# A nanobody against arylmalonate decarboxylase

The target was arylmalonate decarboxylase from Alphaproteobacteria.

Target sequence: MRSETLAAAQRAGLTDLEGMPRLGVLVPPANPTVEPELARLLLPAGKLYAARFPVMPDTTLDERNARYIDLYGPTLGQMAGLSLNAAVVGLTGPSYRLLPDGDRALSERLGTEAMKVATASHAIGCLLEALGVRRLALVSPYQKALTAQAVAYWEAAGHDVVQVVSLSETFRAYEMGTADVQRGLDGISGEAQAVVISGTGLLTLPAILAARQAGSVPVLSSNIACAWWLRRAAGVRVSAPVLEAVLPEVA

Starting nanobody, numbered sequentially along the chain: EVQLVESGGRLVRTGGSLRLSCAASGFTFSKYMMGWFRQAPGKEREVVAAIVRSGVISWHADFVKGRFTISRDNAKNTVYLQMNSLKPEDTAVYYCAAAEGLLEDGGLPEAYWGQGTQVTVSS

Predicted starting complex, target first:
């Protein structure tokens, strides 16, 4: 056995990847955030693999959201040779039209006994259930129509959406940073049991950590929920310090 | 036995105001997103405004921004459209709609629809 080799590597900060599950994510082509946030949240579980949806030129967000669901199976299939243990769909918008029951059914259809799959919205729903959340506040980077779809999704799941904070009149999530998320979180009242930050494209983790250190209720980004869900679905047992720092309630 | 009954449509002068109402029965009103659509002669039906089941957020089409306001009263099973600063191009049949999910242009096949109420805006 190479136990001293592994011990020396650990002292140098190299995580042993042998035997860790293989985790997948499907990513919109222009989303710059899902992969780096998931990678940080999953550490030291370092076997994260991504497949990207095709570029859809000259389309609106609404048009792309209507087409993405048909692409989940083929895009996941690009990773079939990796024998993934679990995968997530790294976007939320298309799920809202399905509502929670349809979204769960889609997640189940995409998965197999060997590889569980969830959409990001379904992963958030599972996390809200695990936390026992009834009342939530929503922070949204989307225009009002898509934000209202998200509210309808959470209401259909049995949650009370007690507050909505809109970060922008138009979709600009890929251009927003820590200050934008902090302003959204600063606008949250004391009635919610948790905050959900919609979408996978926002850079959220520094703002979430700061809010948690200041005593906020749990703050769930889509990427936090995806990381939590992936670990549970694949049986990851190693500690995840970043995930535990931003959401100690599920550590 | 689902019924959506619109009322309040009439002839008004340009610049006038009008309030439409839609009384709902035969389903659990508080579990549905509600919306107002309109259809002018020779045009496709288009979303005017919509409101989530709790009322915590609503939205309206750009062509009515600042002039129309959707609201709902779940205790009375009623959705409203307050229409201010009316223009001749607002002339249309206005429909109330209910769905468990998304209400947008073209509507959902499963949406419930009212019979419509005529709004006519004169010069």
């Amino acid at each position: 056995m190479r136990s001293e080799t592994l011990a020396a590597a650990q002292r140098a900060g190299l995580t042993d990847l042998e035997g860790m599950p293989r985790l997948g994510v499907l990513v919109p082509p222009a989303n710059p955030t899902v992969e780096p946030e998931l990678a940080r949240l999953l550490l030291p579980a370092g076997k994260l693999y991504a497949a990207r949806f095709p570029v859809m030129p000259d389309t609106t967000l609404d048009e792309r959201n209507a087409r993405y669901i048909d692409l989940y199976g083929p895009t996941l299939g690009q990773m079939a040779g990796l024998s993934l243990n679990a995968a997530v769909v790294g976007l939320t918008g298309p799920s809202y039209r399905l509502l929670p029951d349809g979204d769960r059914a889609l997640s189940e259809r995409l998965g197999t006994e060997a590889m569980k799959v969830a959409t990001a919205s379904h992963a958030i729903g599972c996390l809200l259930e695990a936390l026992g959340v009834r009342r939530l506040a929503l922070v949204s980077p989307y225009q009002k129509a898509l934000t209202a779809q998200a509210v309808a999704y959470w209401e259909a799941a049995g949650h009370d959406v007690v507050q909505v904070v809109s970060l922008s009149e138009t979709f600009r999530a890929y251009e927003m940073g820590t200050a934008d998320v902090q302003r959204g979180l600063d606008g949250i009242s004391g009635e919610a049991q948790a905050v959900v930050i919609s979408g996978t494209g926002l850079l959220t983790l520094p703002a979430i950590l700061a809010a948690r250190q200041a005593g906020s209720v749990p703050v769930l980004s889509s990427n936090i929920a995806c990381a939590w869900w992936l670990r549970r679905a694949a049986g990851v047992r190693v500690s995840a310090p970043v995930l535990e720092a931003v959401l100690p309630e599920v550590a | 036995e689902v019924q959506l009954v619109e009322s309040g449509g009439r002839l008004v002068r340009t610049g006038g105001s009008l309030r439409l109402s839609c009384a709902a029965s035969g389903f659990t009103f508080s579990k549905y997103m509600m919306g107002w659509f309109r259809q002018a002669p020779g045009k496709e039906r288009e979303v005017v405004a919509a409101i989530v089941r709790s009322g915590v957020i609503s939205w309206h089409a750009d062509f009515v921004k600042g002039r129309f306001t959707i609201s709902r009263d779940n205790a009375k099973n009623t959705v409203y459209l307050q229409m201010n600063s009316l223009k001749p191009e607002d002339t249309a049949v206005y429909y109330c709609a209910a769905a468990e999910g998304l209400l947008e242009d073209g509507g959902l096949p499963e949406a419930y629809w009212g019979q419509g109420t005529q709004v006519t805006v004169s010069s």

All structures and binding effects described here were predicted by computation, and none was measured.

## CDR2 and the helix ending near the target's Ala156

Round 1 put valine in place of the binder's Arg53, in CDR2, and predicted affinity decreased sharply. The arginine had rested against the target's Glu155 and Ala156. The variant could not be placed reliably on the target, but a short, branched valine probably lacked both the reach and the positive charge that suited this acidic spot. The starting design remained the current lead.

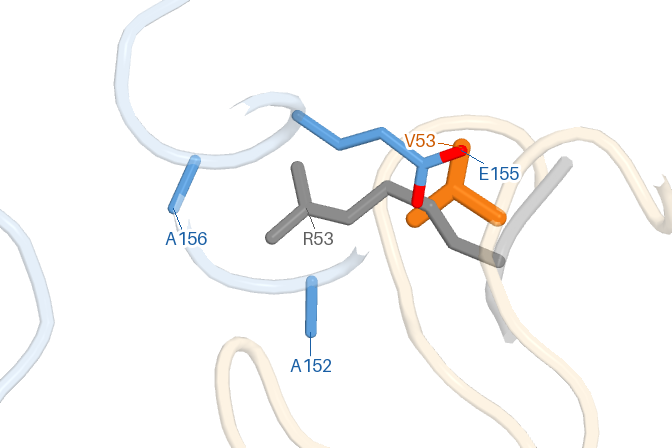
Valine in place of Arg53 beside the target's Ala152, Glu155 and Ala156, with the old side chain gray, the new one orange and target residues blue. The close-ups each come from a single predicted structure, whose polar contacts are dashed; the text goes by what most predictions agree on, which may be fewer bonds.

Round 2 combined threonine in place of Ser58 in CDR2 with alanine in place of Glu104 and tyrosine in place of Glu110 in CDR3. This variant was predicted to bind much more weakly, and its position on the target was uncertain. Glu104 had formed a salt bridge with the target's Arg97, though it also lay near the like charge of Asp62. Ser58 had only grazed the target's Lys144, and Glu110 had made no lasting contact. Losing the salt bridge may have mattered, but the three effects could not be separated.

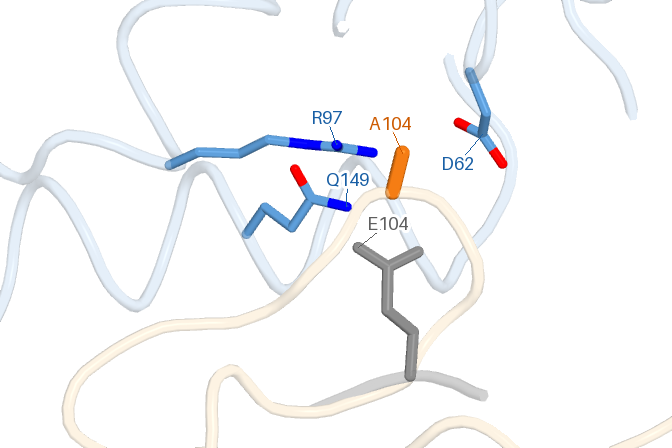
Alanine in place of Glu104, overlaid on the earlier design's pose, with the target's Asp62, Arg97 and Gln149.

In round 3, the binder received threonine in place of Val56 and leucine in place of Ile57, with a large decrease in predicted affinity. Val56 had touched Val164 on a target strand, while Ile57 had covered Thr147, Ala148 and Val151 on the target helix. No dependable complex emerged. A hydroxyl beside a nonpolar partner, or altered branching against the helix, could have spoiled the fit.

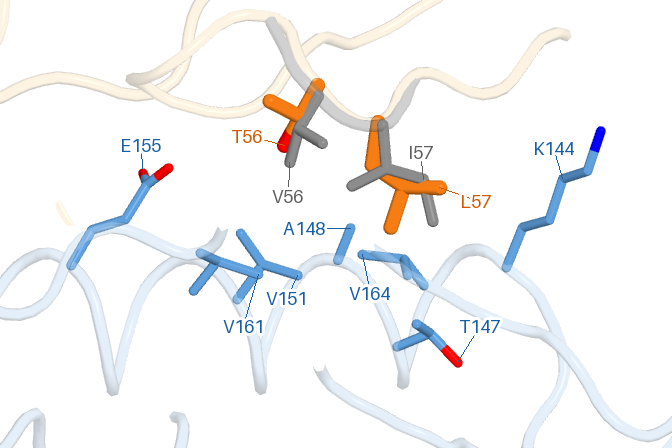
Threonine in place of Val56 and leucine in place of Ile57, near the target's Thr147, Ala148, Val151 and Val164.

With asparagine in place of Ile57 and aspartate in place of Glu104, the round 4 nanobody was predicted to bind more weakly. Its contacts could not be assigned with confidence. Asparagine brought a polar amide to a position that had packed on the helix, and aspartate kept its charge but had less reach toward the target's Arg97. Either might have contributed.

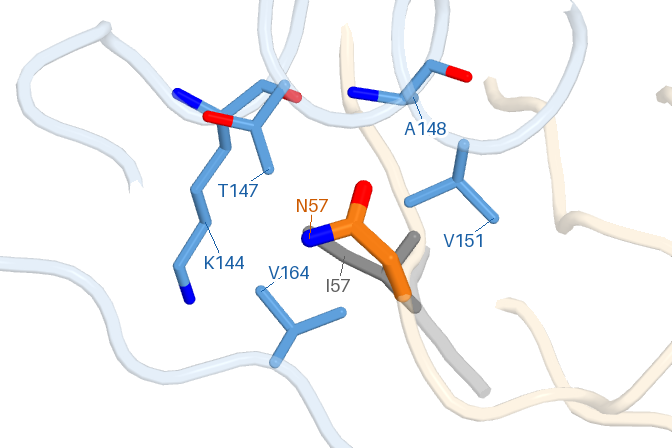
Asparagine in place of Ile57, with the target's Lys144, Thr147, Ala148, Val151 and Val164.

Round 5 placed three aromatic residues in CDR2: tryptophan in place of Val52, tyrosine in place of Ser54 and tyrosine in place of Ile57. Predicted affinity fell steeply, and the model settled on no clear binding geometry. Val52 had sat against the target's Ala148 and Val151, which Ile57 also touched, and Ser54 had hydrogen-bonded to the target's Glu155. Together the rings probably crowded the helix, which did not mean that each was unacceptable alone.

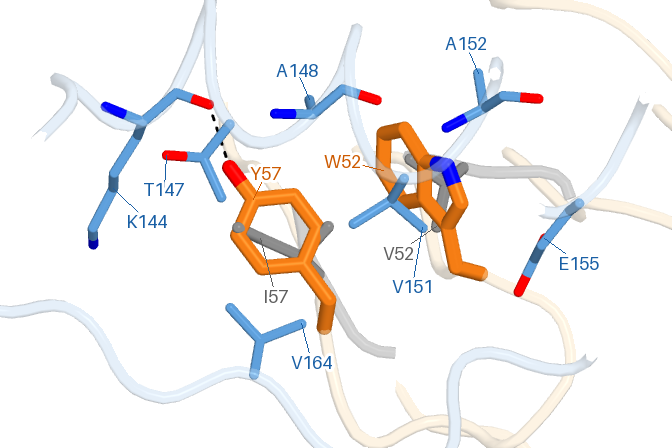
Tryptophan in place of Val52 and tyrosine in place of Ile57, near the target's Ala148, Val151, Ala152 and Glu155.

Lysine in place of the binder's Val52, the only substitution in round 6, decreased predicted affinity. Although the new contacts were uncertain, the small nonpolar patch at the target's Ala148 and Val151 seemed poorly suited to burying a long, charged side chain. The starting design was still the current lead.

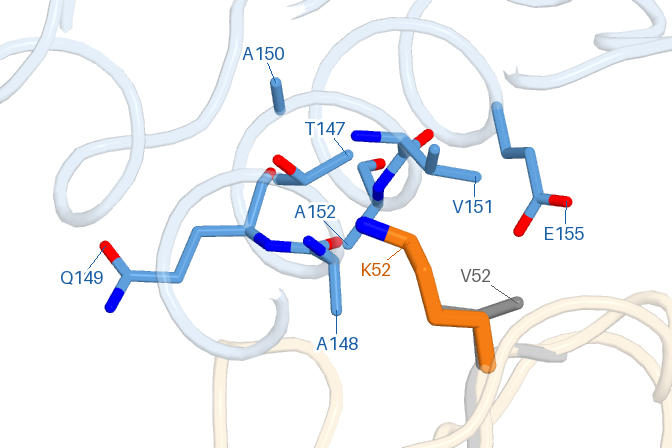
Lysine in place of Val52, overlaid on the earlier design's pose, with target residues including Ala148, Val151 and Glu155.

## CDR3 at the target's Arg97, and CDR2 between helix and strand

Round 7 put tyrosine in place of Leu103 in CDR3, and the nanobody was predicted to bind more tightly. The leucine had had no consistent partner, whereas the tyrosine lay against the target's Arg97. An aromatic ring offers a broad, electron-rich face to arginine, which plausibly explained the gain.

Nearby, the backbone of the binder's Leu102 gained a hydrogen bond to the target's Gln149, and the binder's Glu104 now touched the target's Asp62 and hydrogen-bonded to Asn65. The binder's Trp59 lost contact with the target's Ala148. This variant became the current lead.

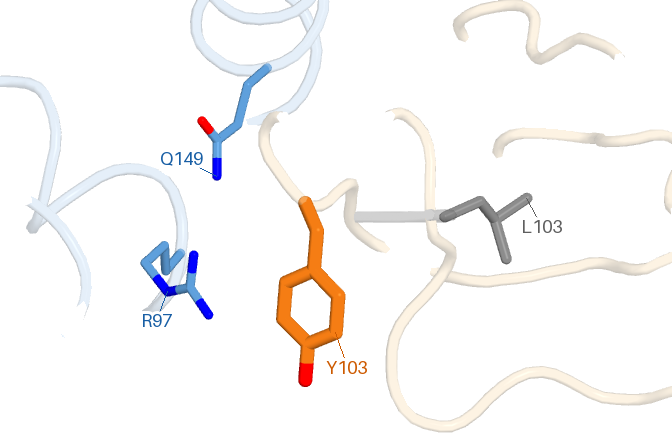
Tyrosine in place of Leu103, with the old binder overlaid on the new pose, beside the target's Arg97 and Gln149.

In round 8, tyrosine in place of the binder's Ile57 and alanine in place of its Glu104 increased predicted affinity. Tyr57 kept the contacts that isoleucine had made in the current lead, with the target's Lys144, Thr147, Ala148 and Val151, and also reached Val164, which the binder's Val56 no longer covered. Ala104 still touched the target's Asp62 but gave up the glutamate's other contacts, including the Arg97 salt bridge and the Asn65 hydrogen bond. The binder's Leu102 also lost its packing against the target's Gln149.

Broader coverage by the ring, relief of repulsion from Asp62, or both may have outweighed those losses. Both substitutions were carried forward, although each had earlier appeared in a combination predicted to bind far more weakly.

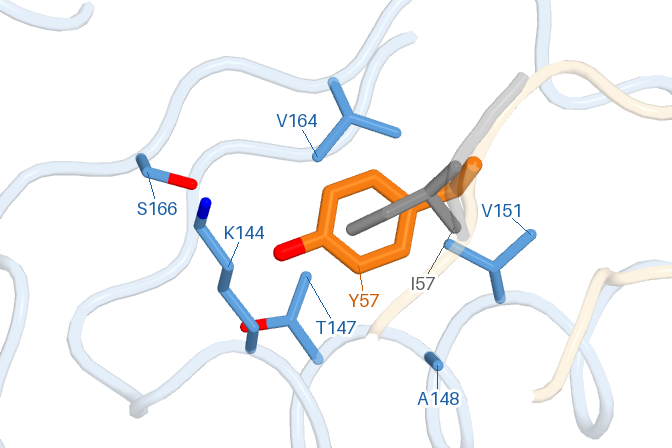
Tyrosine in place of Ile57, with the target's Lys144, Thr147, Ala148, Val151, Val164 and Ser166.

## CDR3 between the target's Asp62 and Leu146

Round 9 introduced valine in place of Met33 in CDR1, together with asparagine in place of Ala104 and glutamate in place of Asp105 in CDR3. The variant was predicted to bind more tightly and became the current lead. Asn104 lay against the target's Asp62 and Leu146, hydrogen-bonded to the Leu146 backbone, and bonded through its own backbone to the target's Gln149. Asp105 had held a salt bridge with the target's Arg97, whereas Glu105 met Asp62 despite their like charges.

Position 33 barely reached the target with either side chain. Elsewhere, the binder's Ser54 gained a backbone hydrogen bond to the target's Glu155, and its Leu102 settled against the target's Ala148 and Gln149. The added contacts may have paid for the poorer electrostatics, but no single substitution could be credited.

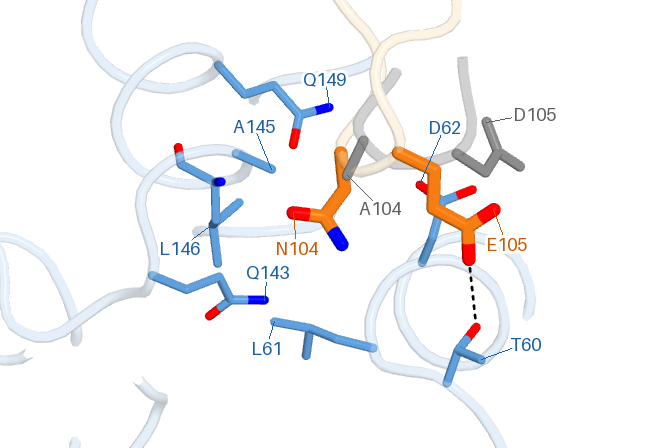
Asparagine in place of Ala104 and glutamate in place of Asp105, near the target's Leu61, Asp62, Leu146 and Gln149.

Alanine in place of the binder's Asn104, tried alone in round 10, increased predicted affinity. Its methyl group met the target's Leu61, and its backbone hydrogen-bonded to the target's Asp62 and to the Leu146 backbone, replacing the bonds made by asparagine. The binder's Tyr103 now also touched Asp62, while its Glu105 reached the target's Thr60 and bonded to the Leu61 backbone. The smaller side chain apparently let the loop seat more closely, which suggested that round 9 had owed its gain to the other substitutions. This variant became the current lead.

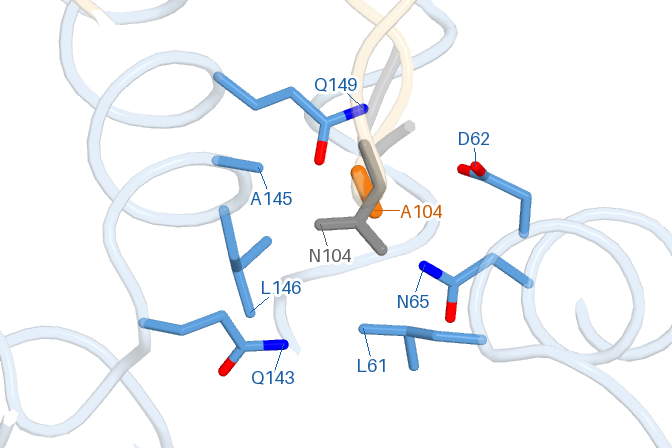
Alanine in place of Asn104, with target residues including Leu61, Asp62, Leu146 and Gln149.

Round 11 gave the binder tyrosine in place of Ala104 and asparagine in place of Glu105, and it was predicted to bind more weakly. Tyr104 touched the target's Leu61, Asp62, Gln143 and Leu146 and hydrogen-bonded to Gln143, but alanine's backbone bonds were gone. Asn105 merely brushed Asp62, without glutamate's hold on the target's Thr60 and Leu61, and the binder's Tyr103 lost its Asp62 contact. The extra side-chain packing seemed a poor exchange for the loop's hydrogen bonds, and neither substitution was kept.

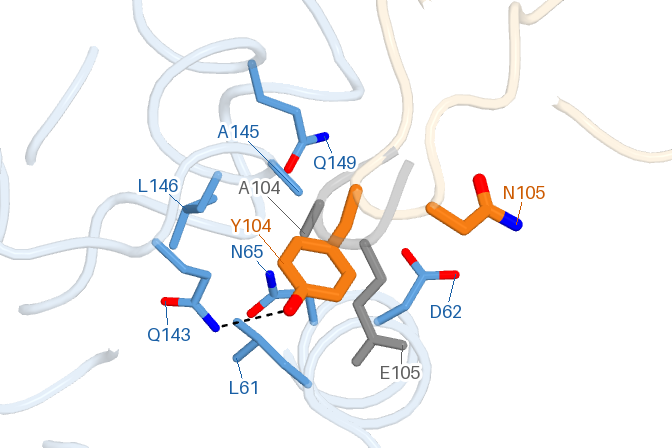
Tyrosine in place of Ala104 and asparagine in place of Glu105, near the target's Leu61, Asp62, Gln143 and Leu146.

With histidine in place of the binder's Ala104 in round 12, predicted affinity decreased. Histidine made only glancing contact with the target's Asp62, Arg97 and Gln149, and lacked alanine's backbone bonds. The contacts that the binder's Tyr103 and Glu105 had gained in round 10 also disappeared. This single substitution supported the inference that bulk here unseated the neighboring loop, and the current lead kept alanine.

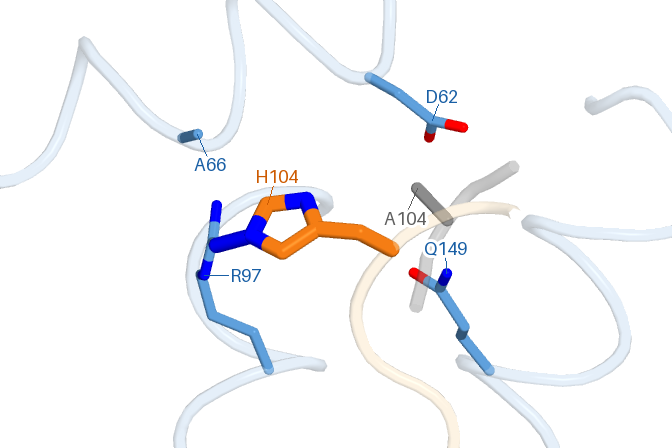
Histidine in place of Ala104, with the old binder overlaid on the new pose, beside the target's Asp62, Ala66, Arg97 and Gln149.

## CDR2 at the target's Val164 and Glu155

Round 13 paired leucine in place of Val56 with isoleucine in place of Tyr57. The nanobody was predicted to bind more weakly and was set aside. Leu56 reached the target's Val161 and Val164, while Ile57 kept the helix contacts but fell short of Val164. In CDR3, Ala104 lost its contact with the target's Leu61 and its backbone bond to Leu146, and Glu105 left the target's Thr60. One ring spanning helix and strand may have positioned the binder better than two aliphatic side chains, though neither substitution was tested alone.

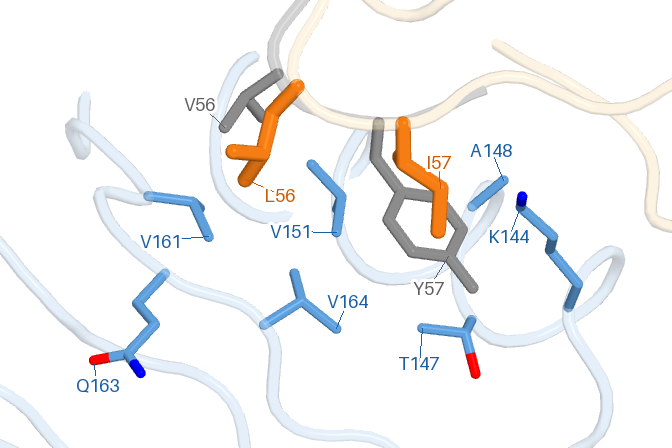
Leucine in place of Val56 and isoleucine in place of Tyr57, near the target's Thr147, Val151, Val161 and Val164.

Threonine in place of the binder's Ser54 lowered predicted affinity in round 14, so serine stayed. Threonine preserved the side-chain and backbone hydrogen bonds to the target's Glu155 and added packing against it. The only loss was distant, between the binder's Glu105 and the target's Thr60. The local contacts did not explain the result.

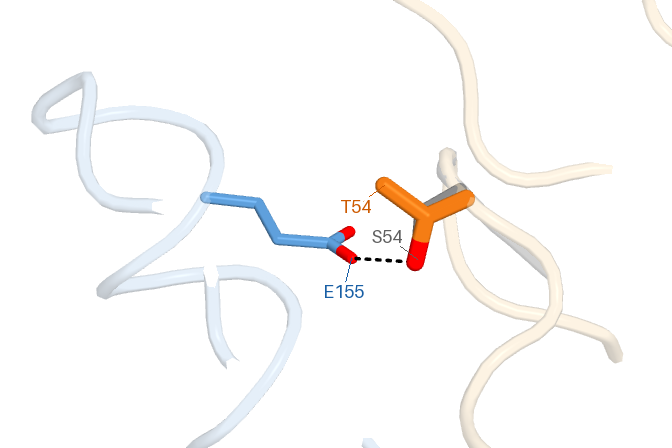
Threonine in place of Ser54, beside the target's Glu155.

Round 15 put lysine in place of Ser54 and serine in place of Tyr57, and the nanobody was predicted to bind far more weakly. Lys54 kept the backbone bond to the target's Glu155 but traded the side-chain bond for a salt bridge with Asp160. Ser57 touched only the target's Ala148 and Val151. The binder's Arg53 gained a hydrogen bond to the backbone of the target's Ala152, and its Val56 regained the target's Val164. These gains apparently could not offset losing the ring and the Ser54 hydroxyl, and the current lead was unchanged.

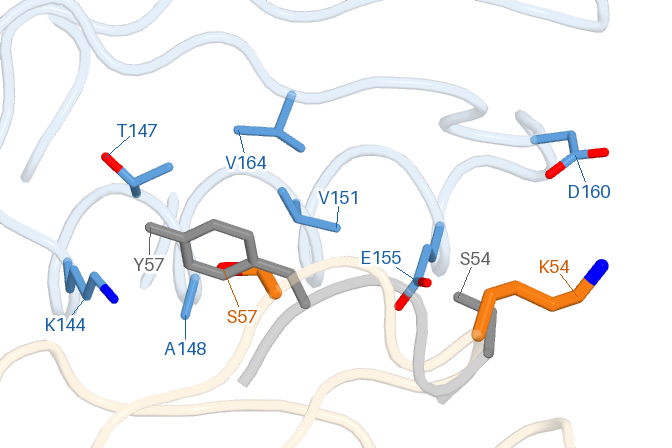
Lysine in place of Ser54 and serine in place of Tyr57, near the target's Ala148, Val151, Glu155, Asp160 and Val164.

## The whole interface

The best design was that of round 10, which was predicted to bind far more tightly than the start. It differed from the start by Val33, Tyr57, Tyr103, Ala104 and Glu105.

Final sequence: EVQLVESGGRLVRTGGSLRLSCAASGFTFSKYVMGWFRQAPGKEREVVAAIVRSGVYSWHADFVKGRFTISRDNAKNTVYLQMNSLKPEDTAVYYCAAAEGLYAEGGLPEAYWGQGTQVTVSS

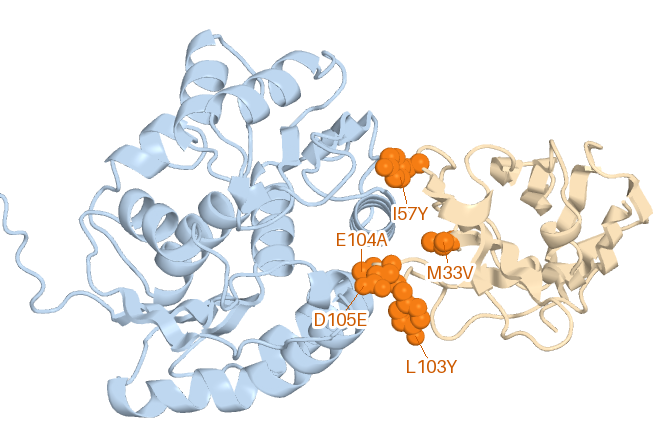
The final complex, with the target pale blue, the binder pale orange and side chains that differ from the start shown as orange spheres.

In CDR2, the predictions favored a compact, nonpolar Val52 against the target's Ala148 and Val151, with a long Arg53 and a small, hydrogen-bonding Ser54 at the target's Glu155. The leading designs spanned helix and strand with Tyr57, while their Trp59, never varied, covered the target's Lys144 and Ala145.

In CDR3, they favored an aromatic Tyr103 against the target's Arg97 and a small Ala104, whose backbone bonded to the target's Asp62 and Leu146. On either side, the binder's Leu102 engaged the target's Gln149, and its Glu105 reached the target's Thor60 and Leu61.

The predictions disfavored lysine at binder position 52, valine at 53, threonine at 54 and bulky rings at 104, as well as combinations that crowded CDR2 with aromatics or put a small polar residue at 57. Overall, they appeared to reward close fit and backbone hydrogen bonding more than any one salt bridge.